Q: How does a binder grip a surface of prolines, exposed backbone and scattered charges? That is the problem at this site on a viral HNH nuclease domain-containing protein.

The target sequence: MIIPVAEVWRAIPGYPGYEASSLGNIRSFRSANGRGGLKTTPTPVKPTLIKGKPYYQVTLGKGDGTYYQARLHVLILETFIGPKPSVFHEGCHNDGNPDNNQESNLRWGTKADNEEDRRSHGKQIRGSKSPNTNLTEADVLDIRQGLAEGKTGVELSKKYQLGRSAISRIKNREAWGHI

The starting design, a two-helix, 68-residue minibinder: MPPPPSEEELREALREYVRGYARMGAWMEAYERTRPRSPEEFERTMRDWRAWRAQLDAITARVEELRQ

Here is the predicted structure of the unmutated complex.
């Protein structure tokens, strides 16, 4: 069961006329030439996959005819969470899936955290790859309730086909911290 | 012929929107260059970011109101 999340739009700091959504969408109130006043009807901005990298980018204008490429997950983080804590932090996908850029799936983490997320979510402890890109808020709440009731991480790992480190991250709010 | 008062209010609100978000972006860019040295310094940064966010959310809400 998937619980719908209301999409929330906010202006992207440093790119007036562009907005990011809590679901990882970008829209533009700017004209195609990147100049002039803002439109009243926005158009979607399509992200593109960065060649050889596990994340998406968008091209945004600052309104003076100049354009910049920005990483989609970083824009979401900066819009909804705030600036990164240090030079050693980068945007991390909590489920390890770079296609899932909703705000609830993102955090500022270190390079090691990001690599651990990919390894944990891309491996099955018991033999098969996990399709855990389908976790819902209800699943996460059930995991946390089960841990509070004394169920083991191993037991929950089997039920949801997650690695034990993924269970620990959900428990500690390192993953799904917004709920 | 001058524009209607509501259209002029929208133009002014859009200028404030553009200026405010450009300034917030410059602040974030400058912060990333200096980067905090301690968790306490970062908590002060987050307080400032939330204050900027709140001010600019109000400007954005005004723009959305005037567009209707």
């Amino acid at each position: 069961m998937i619980i719908p999340v209301a999409e929330v739009w906010r202006a992207i700091p440093g790119y007036p006329g562009y907005e990011a959504s809590s679901l990882g969408n970008i829209r533009s109130f700017r004209s195609a030439n990147g100049r002039g006043g803002l439109k009243t009807t926005p158009t979607p901005v399509k992200p593109t996959l960065i060649k050889g990298k596990p994340y998406y980018q968008v091209t945004l204008g600052k309104g003076d005819g100049t354009y910049y490429q920005a990483r989609l997950h970083v824009l979401i983080l900066e819009t909804f969470i705030g600036p990164k804590p240090s030079v050693f932090h980068e945007g991390c996908h909590n489920d390890g899936n770079p296609d899932n850029n909703q705000e609830s799936n993102l955090r500022w983490g270190t390079k090691a955290d990001n690599e651990e997320d990919r390894r944990s979510h891309g491996k099955q402890i018991r033999g098969s790859k996990s399709p855990n890109t389908n976790l819902t808020e209800a699943d996460v709440l059930d995991i946390r309730q089960g841990l509070a009731e004394g169920k083991t991480g191993v037991e929950l790992s089997k039920k949801y086909q997650l690695g034990r480190s993924a269970i620990s991250r959900i428990k500690n709010r390192e993953a799904w911290g917004h709920i | 012929m001058p524009p209607p008062p509501s259209e002029e209010e929208l133009r002014e609100a859009l200028r404030e929107y553009v200026r405010g978000y450009a300034r917030m972006g410059a602040w974030m860019e400058a912060y990333e260059r200096t980067r905090p040295r301690s968790p306490e310094e970062f908590e002060r940064t987050m307080r400032d970011w939330r204050a900027w966010r709140a001010q600019l959310d109000a400007i954005t809400a005004r723009v959305e109101e005037l567009r209707q």

A: Proline rings offer nonpolar surface, while backbone groups need hydrogen-bond partners. All structures and outcomes here are computed predictions, unverified by measurement. Each variant is compared with the parent, the best design so far.

Q: Binder Glu32 lies near the similarly charged target Glu78, and binder Arg67 hydrogen-bonds to target Lys39's backbone. What does p.Glu32Gln + p.Arg67Gly do?

A: It ranks far lower, with no reliable placement on the target. Glycine may cost both that bond and helix stability, but neither change is isolated.

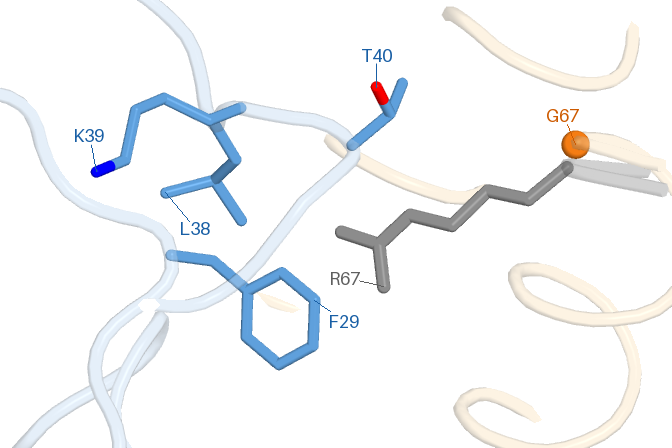
The p.Arg67Gly change, old side chain gray and new residue orange, with target Phe29, Leu38, Lys39 and Thr40 in blue. Throughout, dashed lines are the polar contacts of just the one model drawn; only those that persist from model to model count as bonds in the text.

Q: Gly25, in the binder's first helix, grazes target Pro13 and Gly14. What about p.Gly25Met?

A: The predicted loss is large. No dependable pose emerges, perhaps because there is no room for a long side chain.

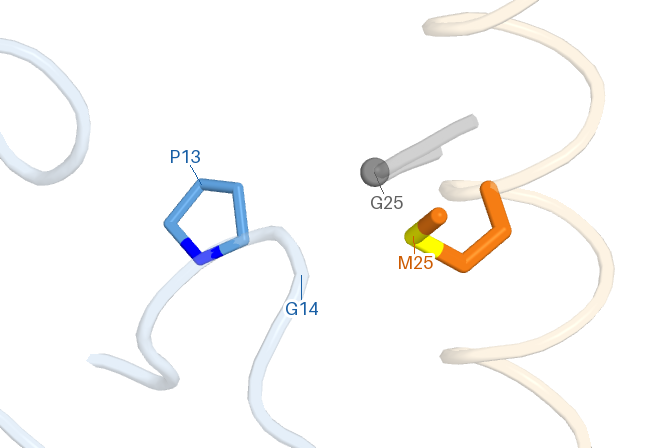
The p.Gly25Met change beside target Pro13 and Gly14.

Q: In the binder's second helix, Phe42 rests on target Pro85. How does p.Phe42Leu fare?

A: It ranks lower. Leucine makes no lasting contact, and contacts shift elsewhere. The aromatic ring probably reaches the proline better.

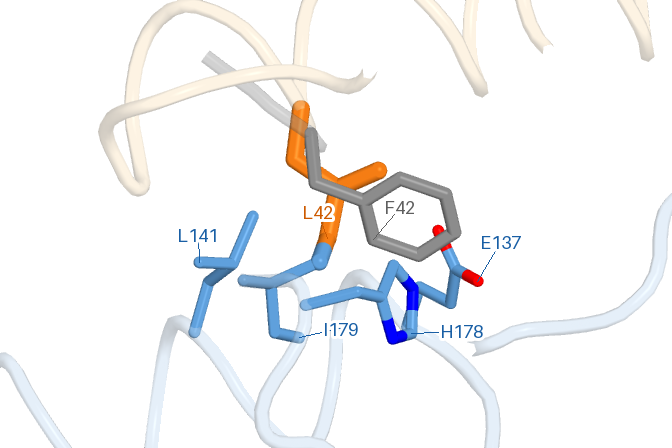
The p.Phe42Leu change, with target Glu137, Leu141, His178 and Ile179.

Q: And p.Leu14Phe + p.Tyr21Phe? Binder Leu14 brushes target Leu38, while binder Tyr21 lies against target Ala11 and Pro16, with a backbone hydrogen bond to Gly14.

A: That is a predicted loss. Binder Phe14 reaches target Thr40; binder Phe21 keeps the other contacts but leaves target Pro16. That lost packing may matter, though either change could be responsible.

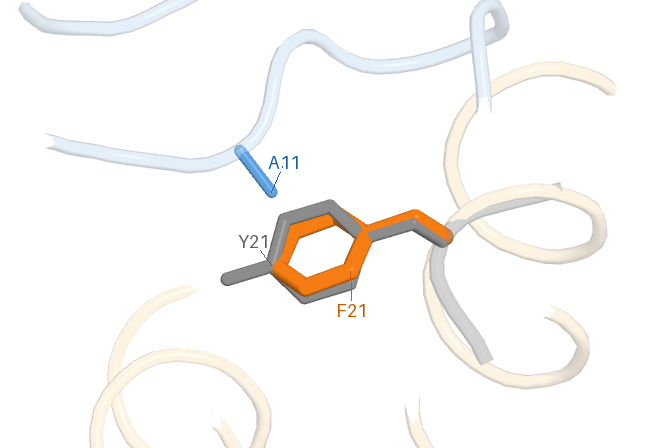
The p.Tyr21Phe change near target Ala11.

Q: What happens with p.Glu32Tyr, replacing the binder's acid near target Glu78?

A: This variant ranks higher and becomes the parent. Tyrosine packs against target Glu78, Pro83 and Lys84, hydrogen-bonding to Glu78 and the Lys84 backbone. It likely trades charge repulsion for a complementary fit. Binder Leu10 and Leu14 also gain contact with target Thr40.

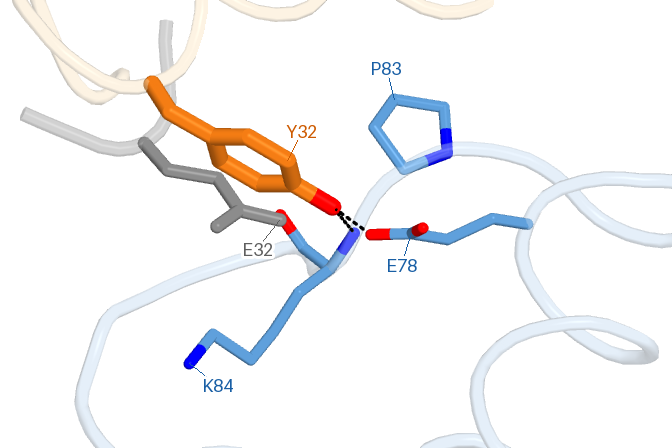
The p.Glu32Tyr change among target Glu78, Pro83 and Lys84.

Q: Binder Arg15 and Thr45 only skim target Leu38 and Pro83, respectively. What comes of p.Arg15Met + p.Thr45Leu?

A: The pair ranks lower. Neither new residue holds a contact, and binder Leu14, Tyr17 and Arg67 lose some packing. The local contacts do not explain why.

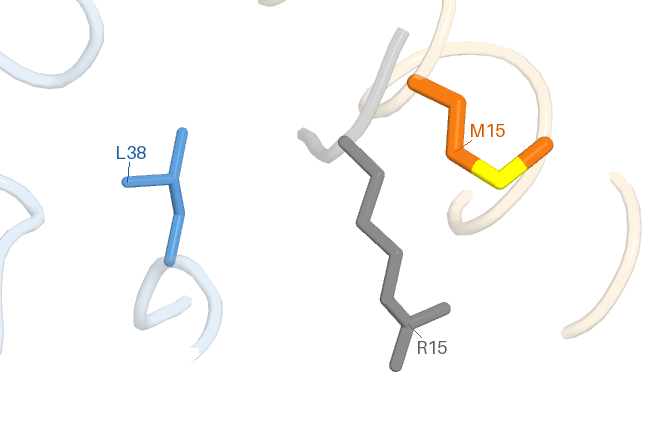
The p.Arg15Met change near target Leu38.

Q: Binder Arg53 lies against target Arg10 despite their like charges, and hydrogen-bonds to the target backbone at Ala11 and Thr79. How about p.Arg53Leu?

A: It brings a large predicted loss. Leucine still touches Arg10 but cannot make those bonds, which apparently outweigh any repulsion.

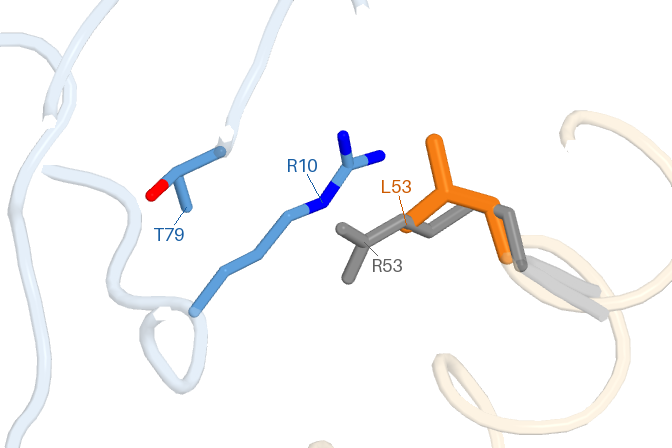
The p.Arg53Leu change with target Arg10 and Thr79.

Q: Binder Leu10 touches target Thr40, and binder Tyr31 meets target Pro83 and bonds to the Lys84 backbone. What does p.Leu10Asp + p.Tyr31Asp give?

A: It ranks far lower, with no trustworthy pose. Short, charged aspartates are probably poor substitutes for these packing side chains, though their separate effects are unknown.

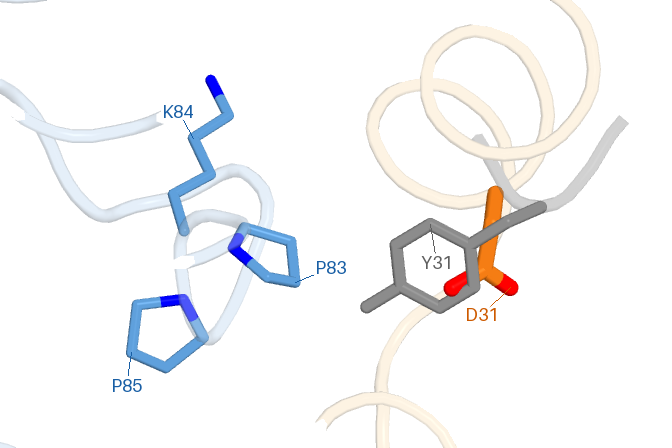
The p.Tyr31Asp change beside target Pro83, Lys84 and Pro85.

Q: And p.Met28Ala + p.Trp49Asp? Binder Met28 contacts target Glu78 and Pro83, and binder Trp49 spans target Thr79 through Pro83.

A: Another large predicted loss, and the binder's placement is uncertain. Together the changes remove much nonpolar surface, plausibly leaving this stretch uncovered.

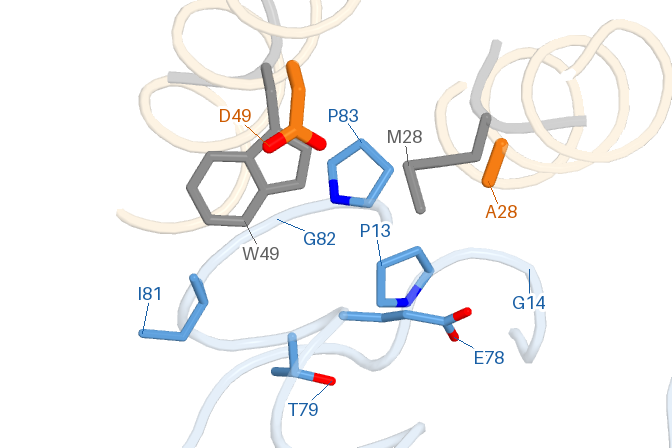
The p.Met28Ala + p.Trp49Asp changes, with target residues including Pro13, Glu78, Ile81 and Pro83.

Q: In this parent, binder Tyr21 touches target Ala11, while binder Met28 meets target Glu78 and Pro83. What about p.Tyr21Thr + p.Met28Phe?

A: The predicted gain is large, and both changes carry forward. Threonine nestles against target Pro13, Tyr15 and Pro16, with a backbone bond to Gly14. Phenylalanine covers target Pro13, Glu78, Gly82 and Pro83, and binder Glu29 gains a salt bridge to target Lys62. The smaller residue at 21 may let the target loop sit closer, but this variant alone cannot assign credit.

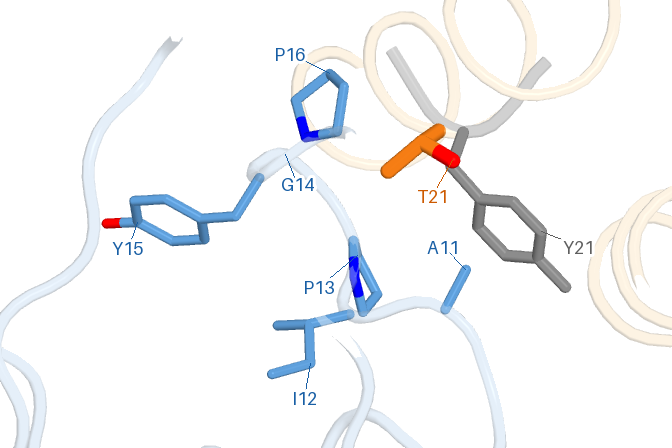
The p.Tyr21Thr change along target Ala11 through Pro16.

Q: Binder Glu12 has no consistent target partner. Does p.Glu12Ala matter?

A: The ranking is essentially unchanged, so the parent stays. Alanine finds no partner either, as expected outside the interface.

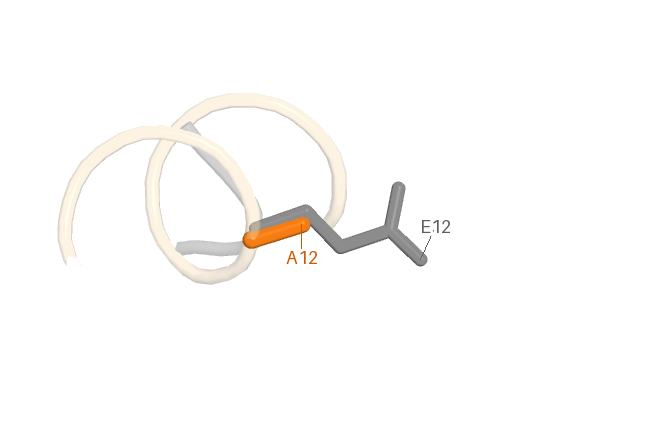
The p.Glu12Ala change, with no target residue close enough to draw.

Q: What does p.Thr21Glu do where the binder's threonine meets target Pro13 through Pro16?

A: It ranks lower. Glutamate adds hydrogen bonds to the target backbone at Ile12, Gly17 and Tyr18, but packing against Pro13 and Tyr15 disappears, as does the salt bridge to target Lys62. Burying a larger, charged group may cost more than the bonds repay.

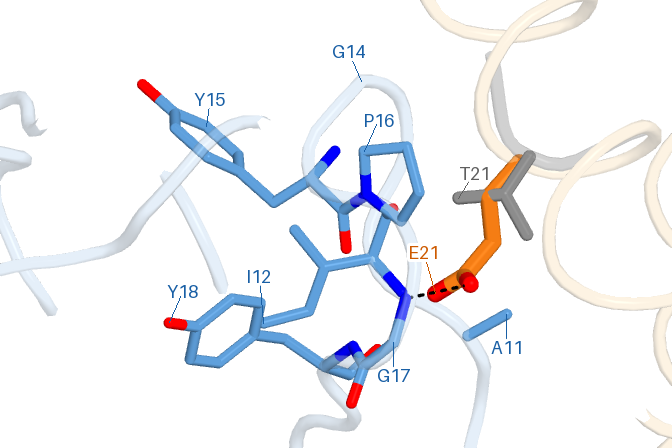
The p.Thr21Glu change with target Ala11, Ile12 and Gly14 through Tyr18.

Q: Binder Ser6 makes no regular contact, and binder Met24 touches target Pro13. How does p.Ser6Thr + p.Met24Leu compare?

A: About level, and it is not kept. Threonine stays free and leucine still meets Pro13, suggesting either nonpolar side chain serves at 24.

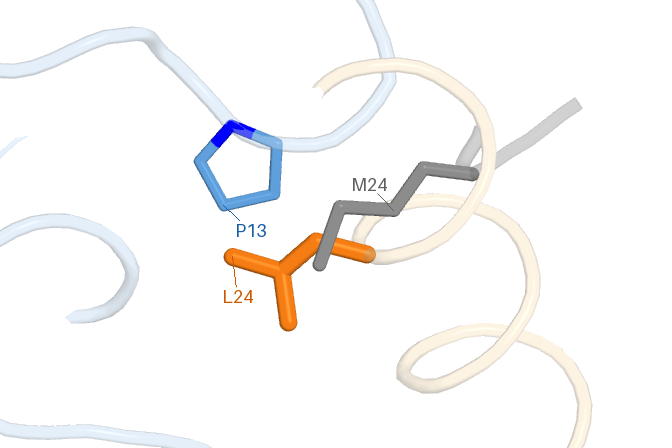
The p.Met24Leu change against target Pro13.

Q: And p.Met24Leu + p.Met46Leu, replacing the binder methionines on target Pro13 and Pro83?

A: There is no clear difference, and the parent remains. Binder Leu24 keeps its contact, while Leu46 merely grazes target Ile81, so the packing from 46 seems dispensable.

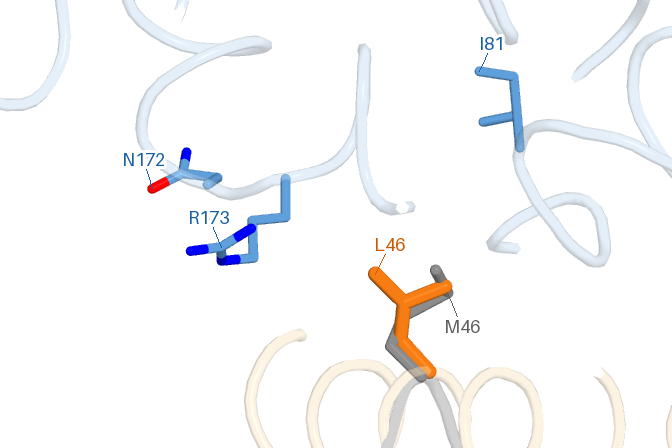
The p.Met46Leu change with target Ile81, Asn172 and Arg173.

Q: Binder Met24 and Phe28 share target Pro13, with the ring also covering target Glu78, Gly82 and Pro83. What of p.Met24Leu + p.Phe28Met?

A: It roughly ties and is not adopted. Both residues reach Pro13, and methionine retains Glu78 and Pro83. Since restoring it costs little, binder Thr21 probably supplies most of the earlier paired gain.

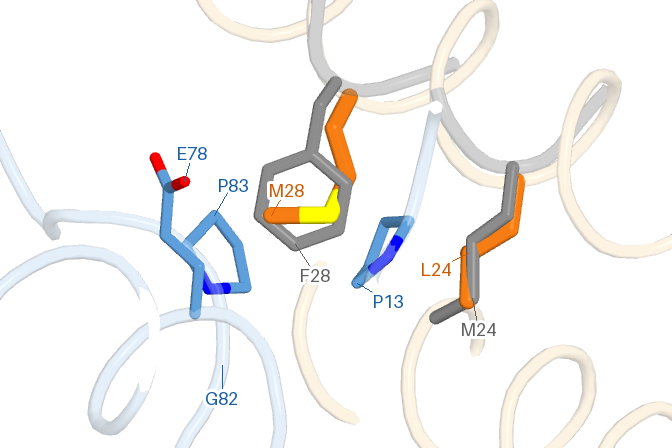
The p.Met24Leu + p.Phe28Met changes with target Pro13, Glu78, Gly82 and Pro83.

Q: Binder Tyr32 hydrogen-bonds to target Glu78 and the Lys84 backbone. What follows from p.Tyr32Phe?

A: The variant ranks far lower. Both bonds vanish, and the ring touches only target Glu78, leaving Pro83 and Lys84. The hydroxyl likely anchors the ring in place.

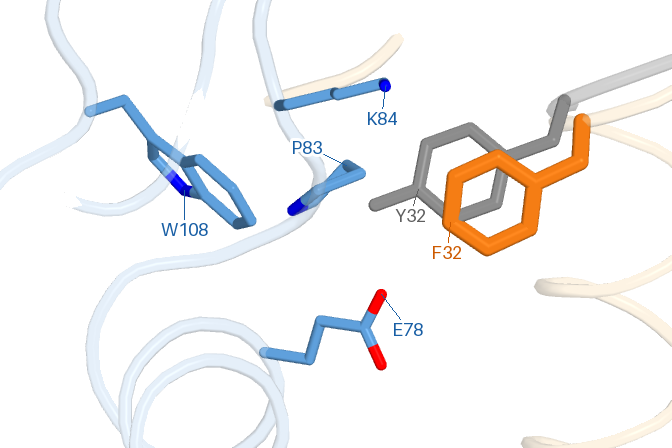
The p.Tyr32Phe change among target Glu78, Pro83, Lys84 and Trp108.

Q: Which design is best overall?

A: The one carrying p.Tyr21Thr + p.Met28Phe + p.Glu32Tyr, which ranks far higher than the start: MPPPPSEEELREALREYVRGTARMGAWFEAYYRTRPRSPEEFERTMRDWRAWRAQLDAITARVEELRQ

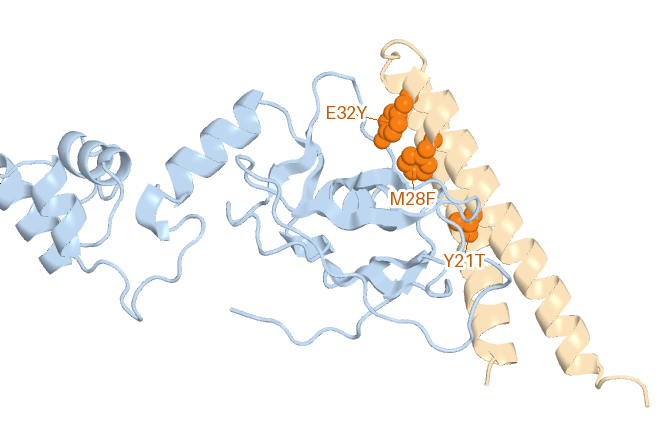
The whole final complex, target pale blue and binder pale orange, with side chains that differ from the start as orange spheres.

Q: So what does this target want from a binder?

A: The predictions favor close packing on two proline-bearing loops, secured by hydrogen bonds. Against target Pro13 through Pro16, they favor a compact, neutral threonine at binder position 21, glycine at 25, and methionine or leucine at 24. Around target Glu78 through Pro85, they favor binder Tyr32 with its hydroxyl, aromatic Phe42, and phenylalanine or methionine at 28. Binder Arg53 appears valuable for its bonds to the target backbone. Binder Tyr31, Trp49 and Arg67 also look worth keeping, though that evidence comes from paired changes.

They argue against bulk at binder position 25, acids at 21 or 32, aspartates in place of packing residues, and removing the hydrogen-bonding groups at 32 or 53.